# Fitting a nanobody to a Rhizobiaceae putative transcriptional regulator

The site on this putative transcriptional regulator from Rhizobiaceae mixes two kinds of chemistry. Leucine, valine and methionine offer nonpolar surface, while arginines, lysines and a glutamate place charges right beside it. A binder has to cover the first without stripping water from the second and leaving them unpaired.

Target sequence: MASPDKPEADEWKARVLHAFAHPNRLKILLMLHQGKQSVGMLARELGVSETTVLKHLVVLRTSNIIVMRREGKAVFYEMAAPEWGAFLTLALDIPMRSDSGR

Starting nanobody (VHH): QVQLQESGGGLVQAGGSLRLSCAASGRLSDFYAVGWFRQAPGKEREFVAAVEIEDGDTYYADSVKGRFTISRDNAKNTVFLQMNSLKPEDTAVYYCAGTTYSKGLSKSEFYFYWGKGTQVTVSS

Predicted starting complex, target first:
């Protein structure tokens, strides 16, 4: 159990890994790996509301996986560090296994 | 990780003034804008005012224009709502909220960082 003054390092790592554990967040991260993106761009590509995208961005930003970048009145998001892109690439290369043999 | 905390609420007579503060645990520049919303018992939460953090541009609901002033102090990581000429209908819990989205600053659905609220009561 973590001390009352500090969180467990393993608990922090689990929260970070949890942030990856959603299909829409993986798609968002894939898009961000290719370049900075706005909420509108993400919503259009995912076919979901901007509110849904914003909720996912909160999860990713709270875990420090992504950062907000402001350019004048425009707001974009990008990966916080190249290590997250490298991790994402390895995770996405894992082949999907079909139990039906398809 | 960024938390918002309101202060400055209380009981005031109609015509009086209050100043609300909203302190951020991180930097205000982590938000595109910070706004104030209010909710009276049995009513939906409504927009009061917002300020863009970098540019300082301000936005007000029609019901408060000319009476309320929103401002920010980026060095203190604090947003203020100066409320003058208060009316009984201003009675509500006032919430500060932050957004990282540049559109719909009057729409609570685009704010995902919320304080716990502070009660403002205006007696007639």

All structures and outcomes here are computed predictions, and none is a laboratory measurement. Numbering runs sequentially along each chain, without an antibody scheme.

At the start, the binder's CDR2 loop sets Glu52, Glu54, Asp55 and Asp57 against target Arg70 and Lys73. CDR1 reaches target Arg61, Arg70 and Val75, and CDR3 lays aromatic rings along the target helix bearing Leu54, Lys55 and Val58. Every mutation is in the binder, and each design is built from and compared with the best so far, called the working design.

## Design 1: positions 30 and 31

With aspartate 30 to valine and phenylalanine 31 to methionine, both in CDR1, computed binding goes down. Originally the Asp30 backbone hydrogen bonds to target Arg61, and Phe31 grazes target Met68. The mutant cannot be placed reliably, so neither mutation can be singled out, and both are dropped.

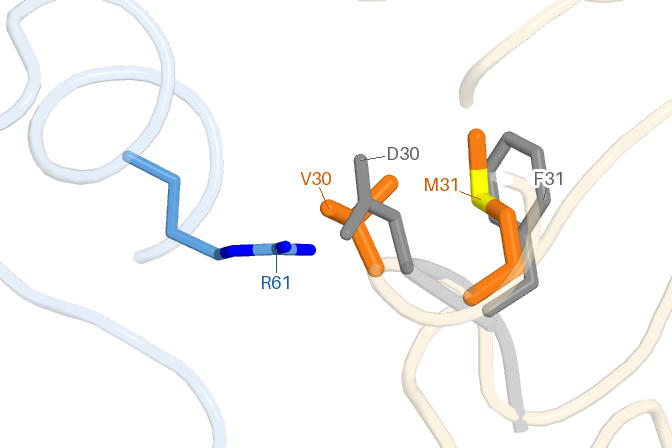
Aspartate 30 to valine and phenylalanine 31 to methionine are shown with target Arg61, with old side chains gray, new ones orange and target residues blue. These views use one predicted model apiece and draw its polar contacts as dashes; the discussion ignores those that don't recur across predictions.

## Design 2: position 110

Phenylalanine 110 to methionine sends computed binding down. This CDR3 ring rests on target Leu54, and with methionine the complex has no dependable arrangement. Both side chains are nonpolar, which suggests that the ring's shape or rigidity matters. Phe110 stays.

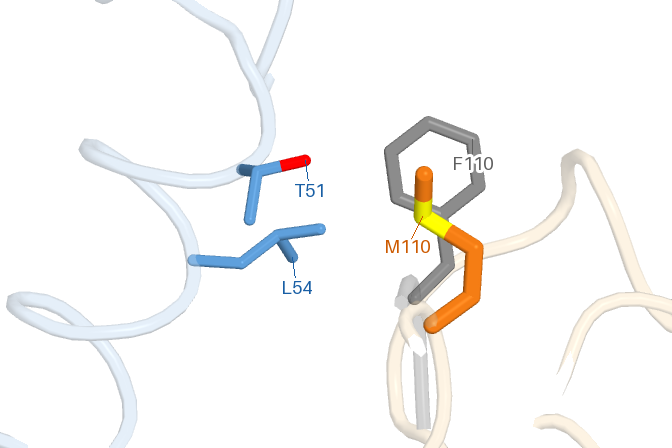
Phenylalanine 110 to methionine is shown with target Thr51 and Leu54.

## Design 3: positions 52 and 112

Glutamate 52 to tryptophan comes with phenylalanine 112 to glutamine, and computed binding goes down. Glu52 forms salt bridges with target Arg70 and Lys73, while Phe112 in CDR3 covers target Leu54, Lys55 and Val58. The new contacts are uncertain, and losing either the charge or the nonpolar cover could be responsible. The starting nanobody remains the working design.

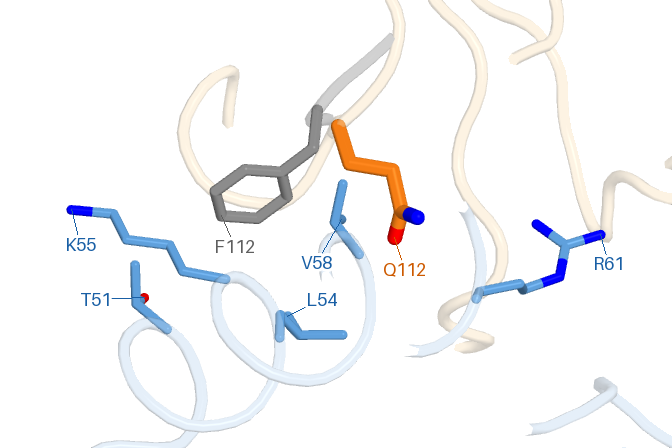
Phenylalanine 112 to glutamine is overlaid on the earlier design's pose, with target Thr51, Leu54, Lys55, Val58 and Arg61.

## Design 4: position 52

On changing glutamate 52 to aspartate, computed binding goes up sharply. Asp52 keeps the salt bridges to target Arg70 and Lys73, although it no longer lies against the lysine. The charge is the same and the side chain is one methylene shorter, so it may fit the gap better or give up less freedom on pairing. This becomes the working design.

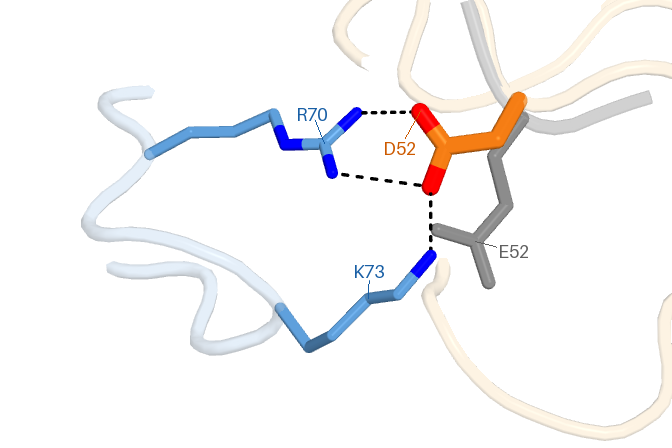
Glutamate 52 to aspartate appears with target Arg70 and Lys73.

## Design 5: position 112

Phenylalanine 112 to isoleucine leaves computed binding about level. Isoleucine still covers target Leu54 and Val58 but misses Lys55. Elsewhere, binder Glu109 gains a backbone hydrogen bond to target Thr51, and binder Tyr113 loses its hydrogen bond to target Arg61. A ring seems unnecessary at 112, but the mutation is not kept.

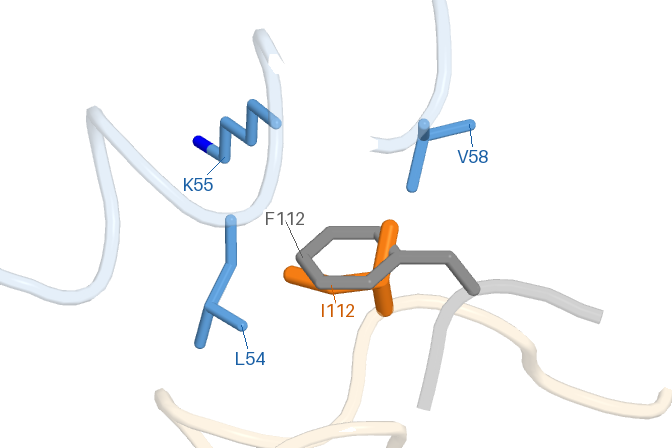
Phenylalanine 112 to isoleucine appears with target Leu54, Lys55 and Val58.

## Design 6: position 103

With lysine 103 to leucine, computed binding goes down. Lys103, in CDR3, only brushes target Glu50. Leucine finds no lasting contact, and binder Tyr101 stops resting against that glutamate. Opposite charges attract without close packing, so the lysine may contribute more than its light contact implies. It is retained.

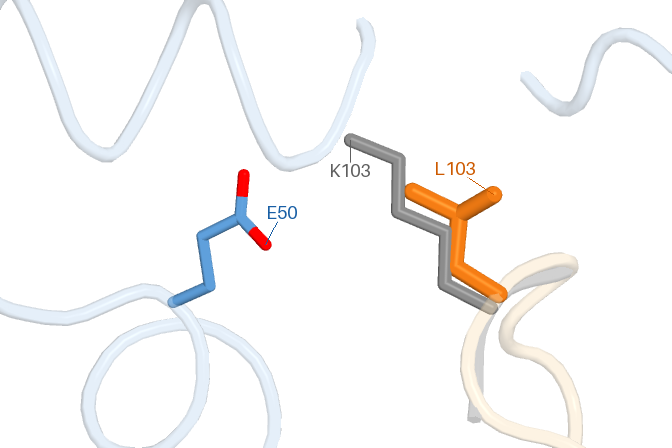
Lysine 103 to leucine is drawn with target Glu50.

## Design 7: positions 101 and 110

Tyrosine 101 to lysine, together with phenylalanine 110 to methionine, takes computed binding far down. In CDR3, Tyr101 lies against target Val39, Glu50 and Leu54 and hydrogen bonds to the glutamate, while Phe110 shares the same leucine. Without these rings, no trustworthy placement emerges. Met110 is already unfavorable alone in design 2, so the share due to Lys101 is unknown. Neither is kept.

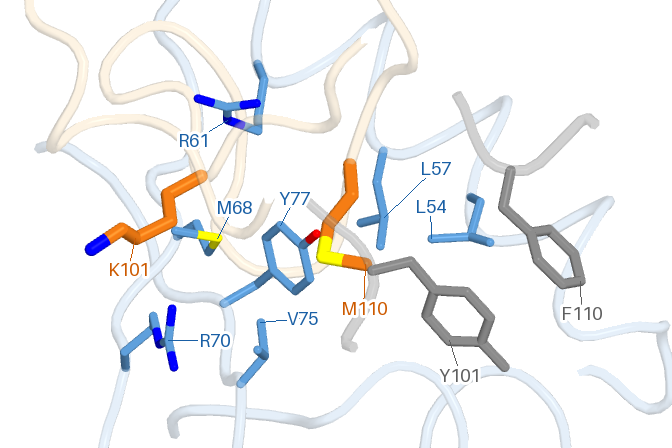
Tyrosine 101 to lysine and phenylalanine 110 to methionine are overlaid on the earlier design's pose, with target residues including Leu54, Arg61, Met68 and Tyr77.

## Design 8: positions 52 and 110

When aspartate 52 to serine joins phenylalanine 110 to histidine, computed binding goes down steeply. Serine cannot form the salt bridges to target Arg70 and Lys73, and histidine offers target Leu54 a more polar ring. Either could hurt, but the mutant's position is too uncertain to tell. The working design stands.

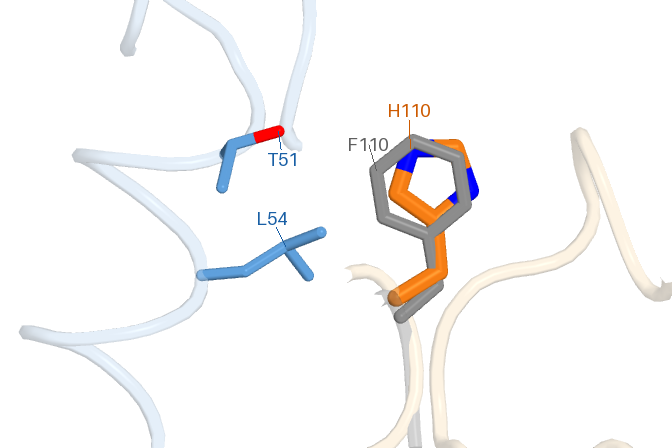
Phenylalanine 110 to histidine is drawn with target Thr51 and Leu54.

## Design 9: positions 30 and 112

When aspartate 30 to tyrosine joins phenylalanine 112 to leucine, computed binding goes up. Tyr30 preserves the backbone hydrogen bond to target Arg61 and adds packing against that arginine. Leu112 covers target Leu54, Lys55 and Val58, as phenylalanine does. Hydrogen bonds from binder Tyr101 to target Glu50 and from binder Tyr113 to target Arg61 disappear. Better packing may outweigh those losses, though the credit cannot be divided. Both mutations carry forward.

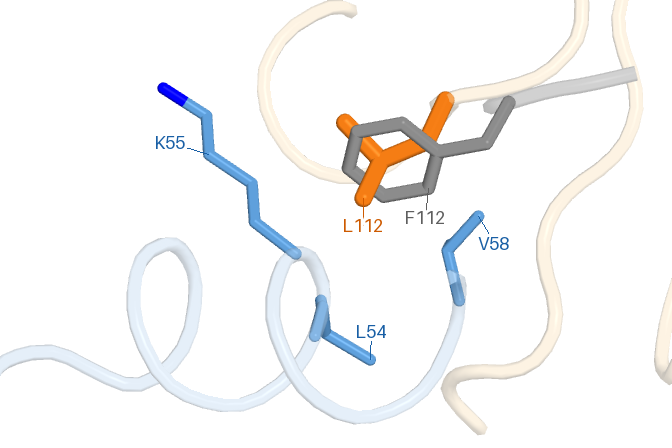
Phenylalanine 112 to leucine is shown with target Leu54, Lys55 and Val58.

## Design 10: positions 30 and 32

Tyrosine 30 to glutamine and tyrosine 32 to aspartate drive computed binding far down. In the working design, Tyr30 leans on target Arg61, and Tyr32 sits against target Arg70, Lys73 and Val75. The mutant has no reliable bound geometry. An acid might seem suited to these basic neighbors, but their long carbon chains also offer packing surface, and losing the CDR1 rings plausibly forfeits it. Both mutations are discarded.

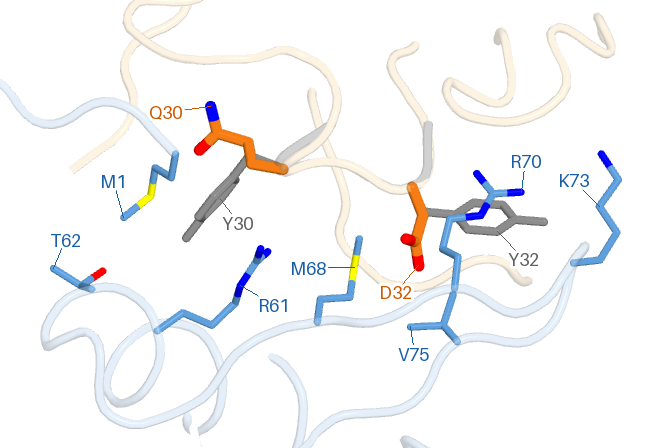
Tyrosine 32 to aspartate and tyrosine 30 to glutamine are overlaid on the earlier design's pose, with target residues including Arg61, Arg70, Lys73 and Val75.

## Design 11: positions 59 and 100

With tyrosine 59 to histidine and threonine 100 to glutamine, computed binding hardly moves. Position 59 in CDR2 loses a marginal contact with target Lys73. In CDR3, Gln100 keeps the backbone hydrogen bond to target Tyr77, but trades threonine's side-chain bond to Tyr77 and contact with target Met68 for hydrogen bonding and packing with target Arg61. Binder Tyr101 regains its bond to target Glu50. These changes may cancel, and the working design is unchanged.

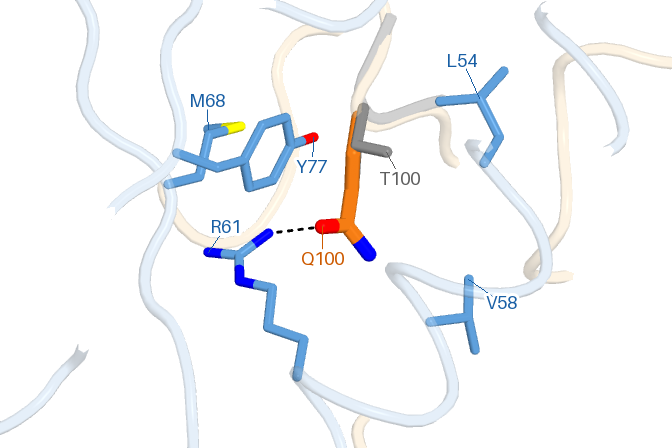
Threonine 100 to glutamine appears with target Leu54, Val58, Arg61, Met68 and Tyr77.

## Design 12: positions 52 and 110

Aspartate 52 to glutamate is paired with phenylalanine 110 to methionine, and computed binding goes down a long way. The pair lengthens the acid facing target Arg70 and Lys73 and removes a ring from target Leu54, leaving no credible placement. Designs 2 and 4 suggest that both contribute. Asp52 and Phe110 stay.

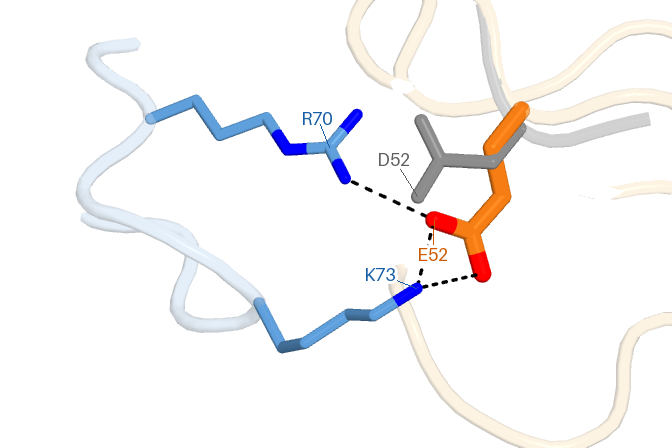
Aspartate 52 to glutamate is drawn with target Arg70 and Lys73.

## Design 13: position 32

Tyrosine 32 to phenylalanine brings computed binding up. The ring still lies against target Arg70, Lys73 and Val75, and the backbone still hydrogen bonds to that arginine. Removing the hydroxyl costs a hydrogen bond to the target's Lys73 backbone, so the contacts alone do not explain the gain. Perhaps that bond fails to repay the cost of taking the hydroxyl out of water. Phe32 enters the working design.

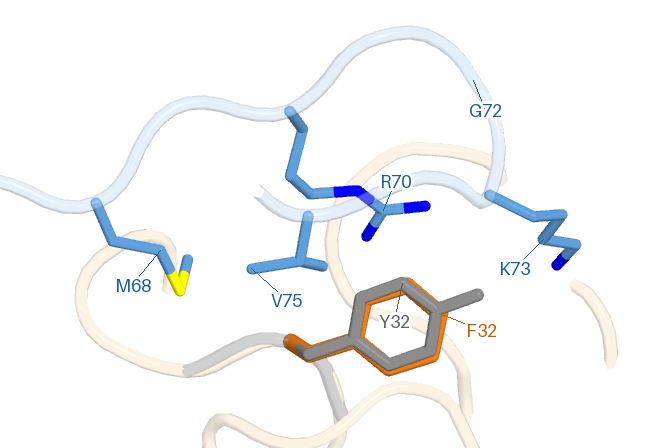
Tyrosine 32 to phenylalanine is shown with target Met68, Arg70, Gly72, Lys73 and Val75.

## Design 14: positions 100 and 109

With threonine 100 to alanine and glutamate 109 to aspartate, both in CDR3, computed binding goes up. Ala100 gives up threonine's side-chain contacts with target Met68 and Tyr77, keeping just the backbone hydrogen bond to that tyrosine. Either acid at 109 only skims target Thr51.

The new contacts arise elsewhere. Binder Tyr101 and Tyr113 recover their hydrogen bonds to target Glu50 and Arg61, respectively, and binder Phe110 now meets target Thr51. The loop may be settling better as a whole, through either mutation or both. Both are kept.

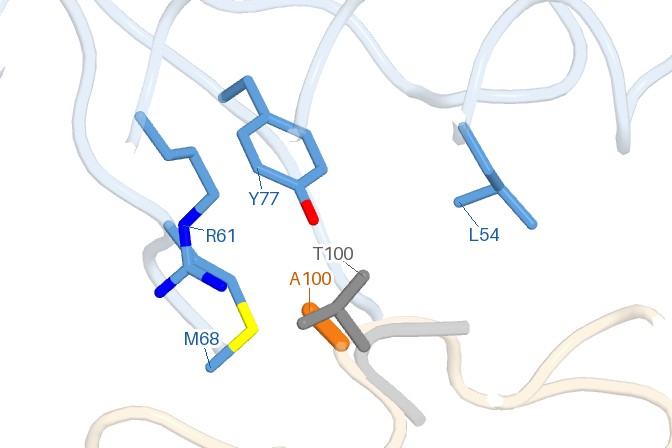
Threonine 100 to alanine appears with target Leu54, Arg61, Met68 and Tyr77.

## Design 15: position 100

On changing alanine 100 to aspartate, computed binding goes down. Asp100 forms a salt bridge with target Arg61, touches target Met68 and Tyr77, and hydrogen bonds to that tyrosine through its side chain. Binder Gln1 also reaches target Thr62. However, the backbone bond to target Tyr77 is lost, as is the bond from binder Tyr113 to target Arg61. The acid may compete for the arginine and shift the loop, so added contacts need not mean a better fit. Ala100 stays.

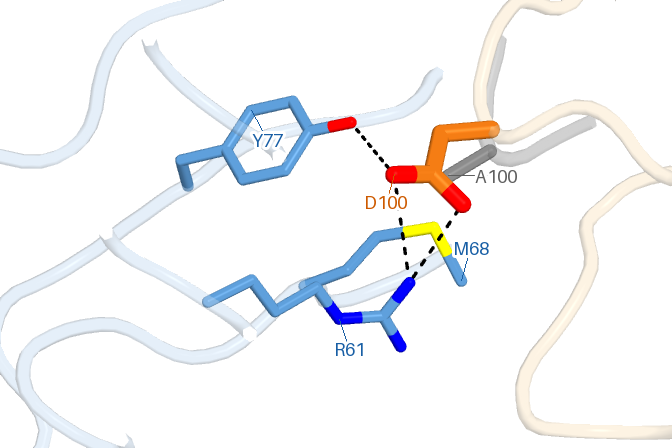
Alanine 100 to aspartate is drawn with target Arg61, Met68 and Tyr77.

## Design 16: positions 52 and 101

Aspartate 52 to glutamate plus tyrosine 101 to leucine sends computed binding sharply down. The longer acid is the less favored partner for target Arg70 and Lys73 in design 4. Leucine lacks both the ring that covers target Val39, Glu50 and Leu54 and the hydroxyl that bonds to the glutamate. The mutant's contacts are unresolved and the effects cannot be separated. Neither mutation is adopted.

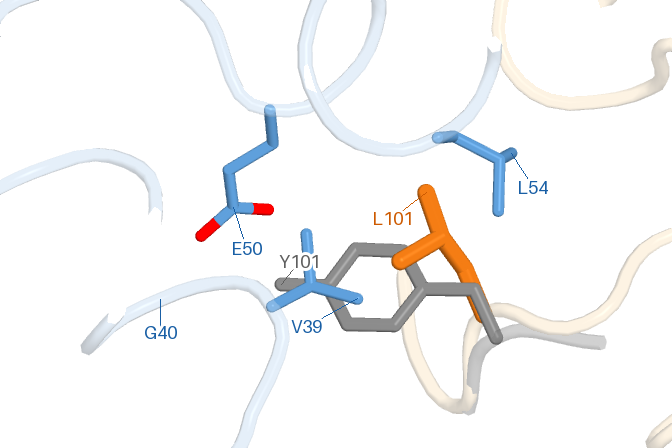
Tyrosine 101 to leucine is shown with target Val39, Gly40, Glu50 and Leu54.

## What the target wants from a binder

Design 14 is the best overall, with computed binding far above the start and a confidently predicted interface. It carries Tyr30, Phe32, Asp52, Ala100, Asp109 and Leu112.

Final sequence: QVQLQESGGGLVQAGGSLRLSCAASGRLSYFFAVGWFRQAPGKEREFVAAVDIEDGDTYYADSVKGRFTISRDNAKNTVFLQMNSLKPEDTAVYYCAGTAYSKGLSKSDFYLYWGKGTQVTVSS

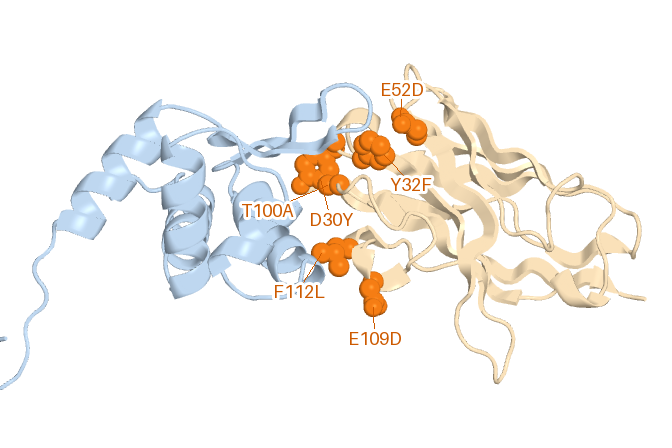
The whole final complex shows the target in pale blue and the binder in pale orange, with side chains that differ from the start as orange spheres.

The predictions favor an acidic CDR2, with binder Asp52, Glu54, Asp55 and Asp57 gathered around target Arg70 and Lys73. The short acid at 52 gives the largest gain from a single mutation. In CDR1 they favor phenylalanine over tyrosine at 32 and, on evidence from paired mutations only, tyrosine at 30 against target Arg61.

In CDR3, the favored pattern sets the rings of Tyr101 and Phe110 around target Leu54, with a nonpolar side chain at 112 and Tyr113 against target Val58. Binder Lys103 ends in a salt bridge with target Glu50, and binder Ser102 hydrogen bonds to the target's Lys73 backbone. Position 100 does best with an uncharged residue that preserves its backbone bond to target Tyr77.

The predictions disfavor glutamate at 52, aspartate at 100, leucine at 103 and methionine at 110. Less certainly, since those mutations come in pairs, they also argue against removing the charge at 52 or the rings at 30, 32 and 101.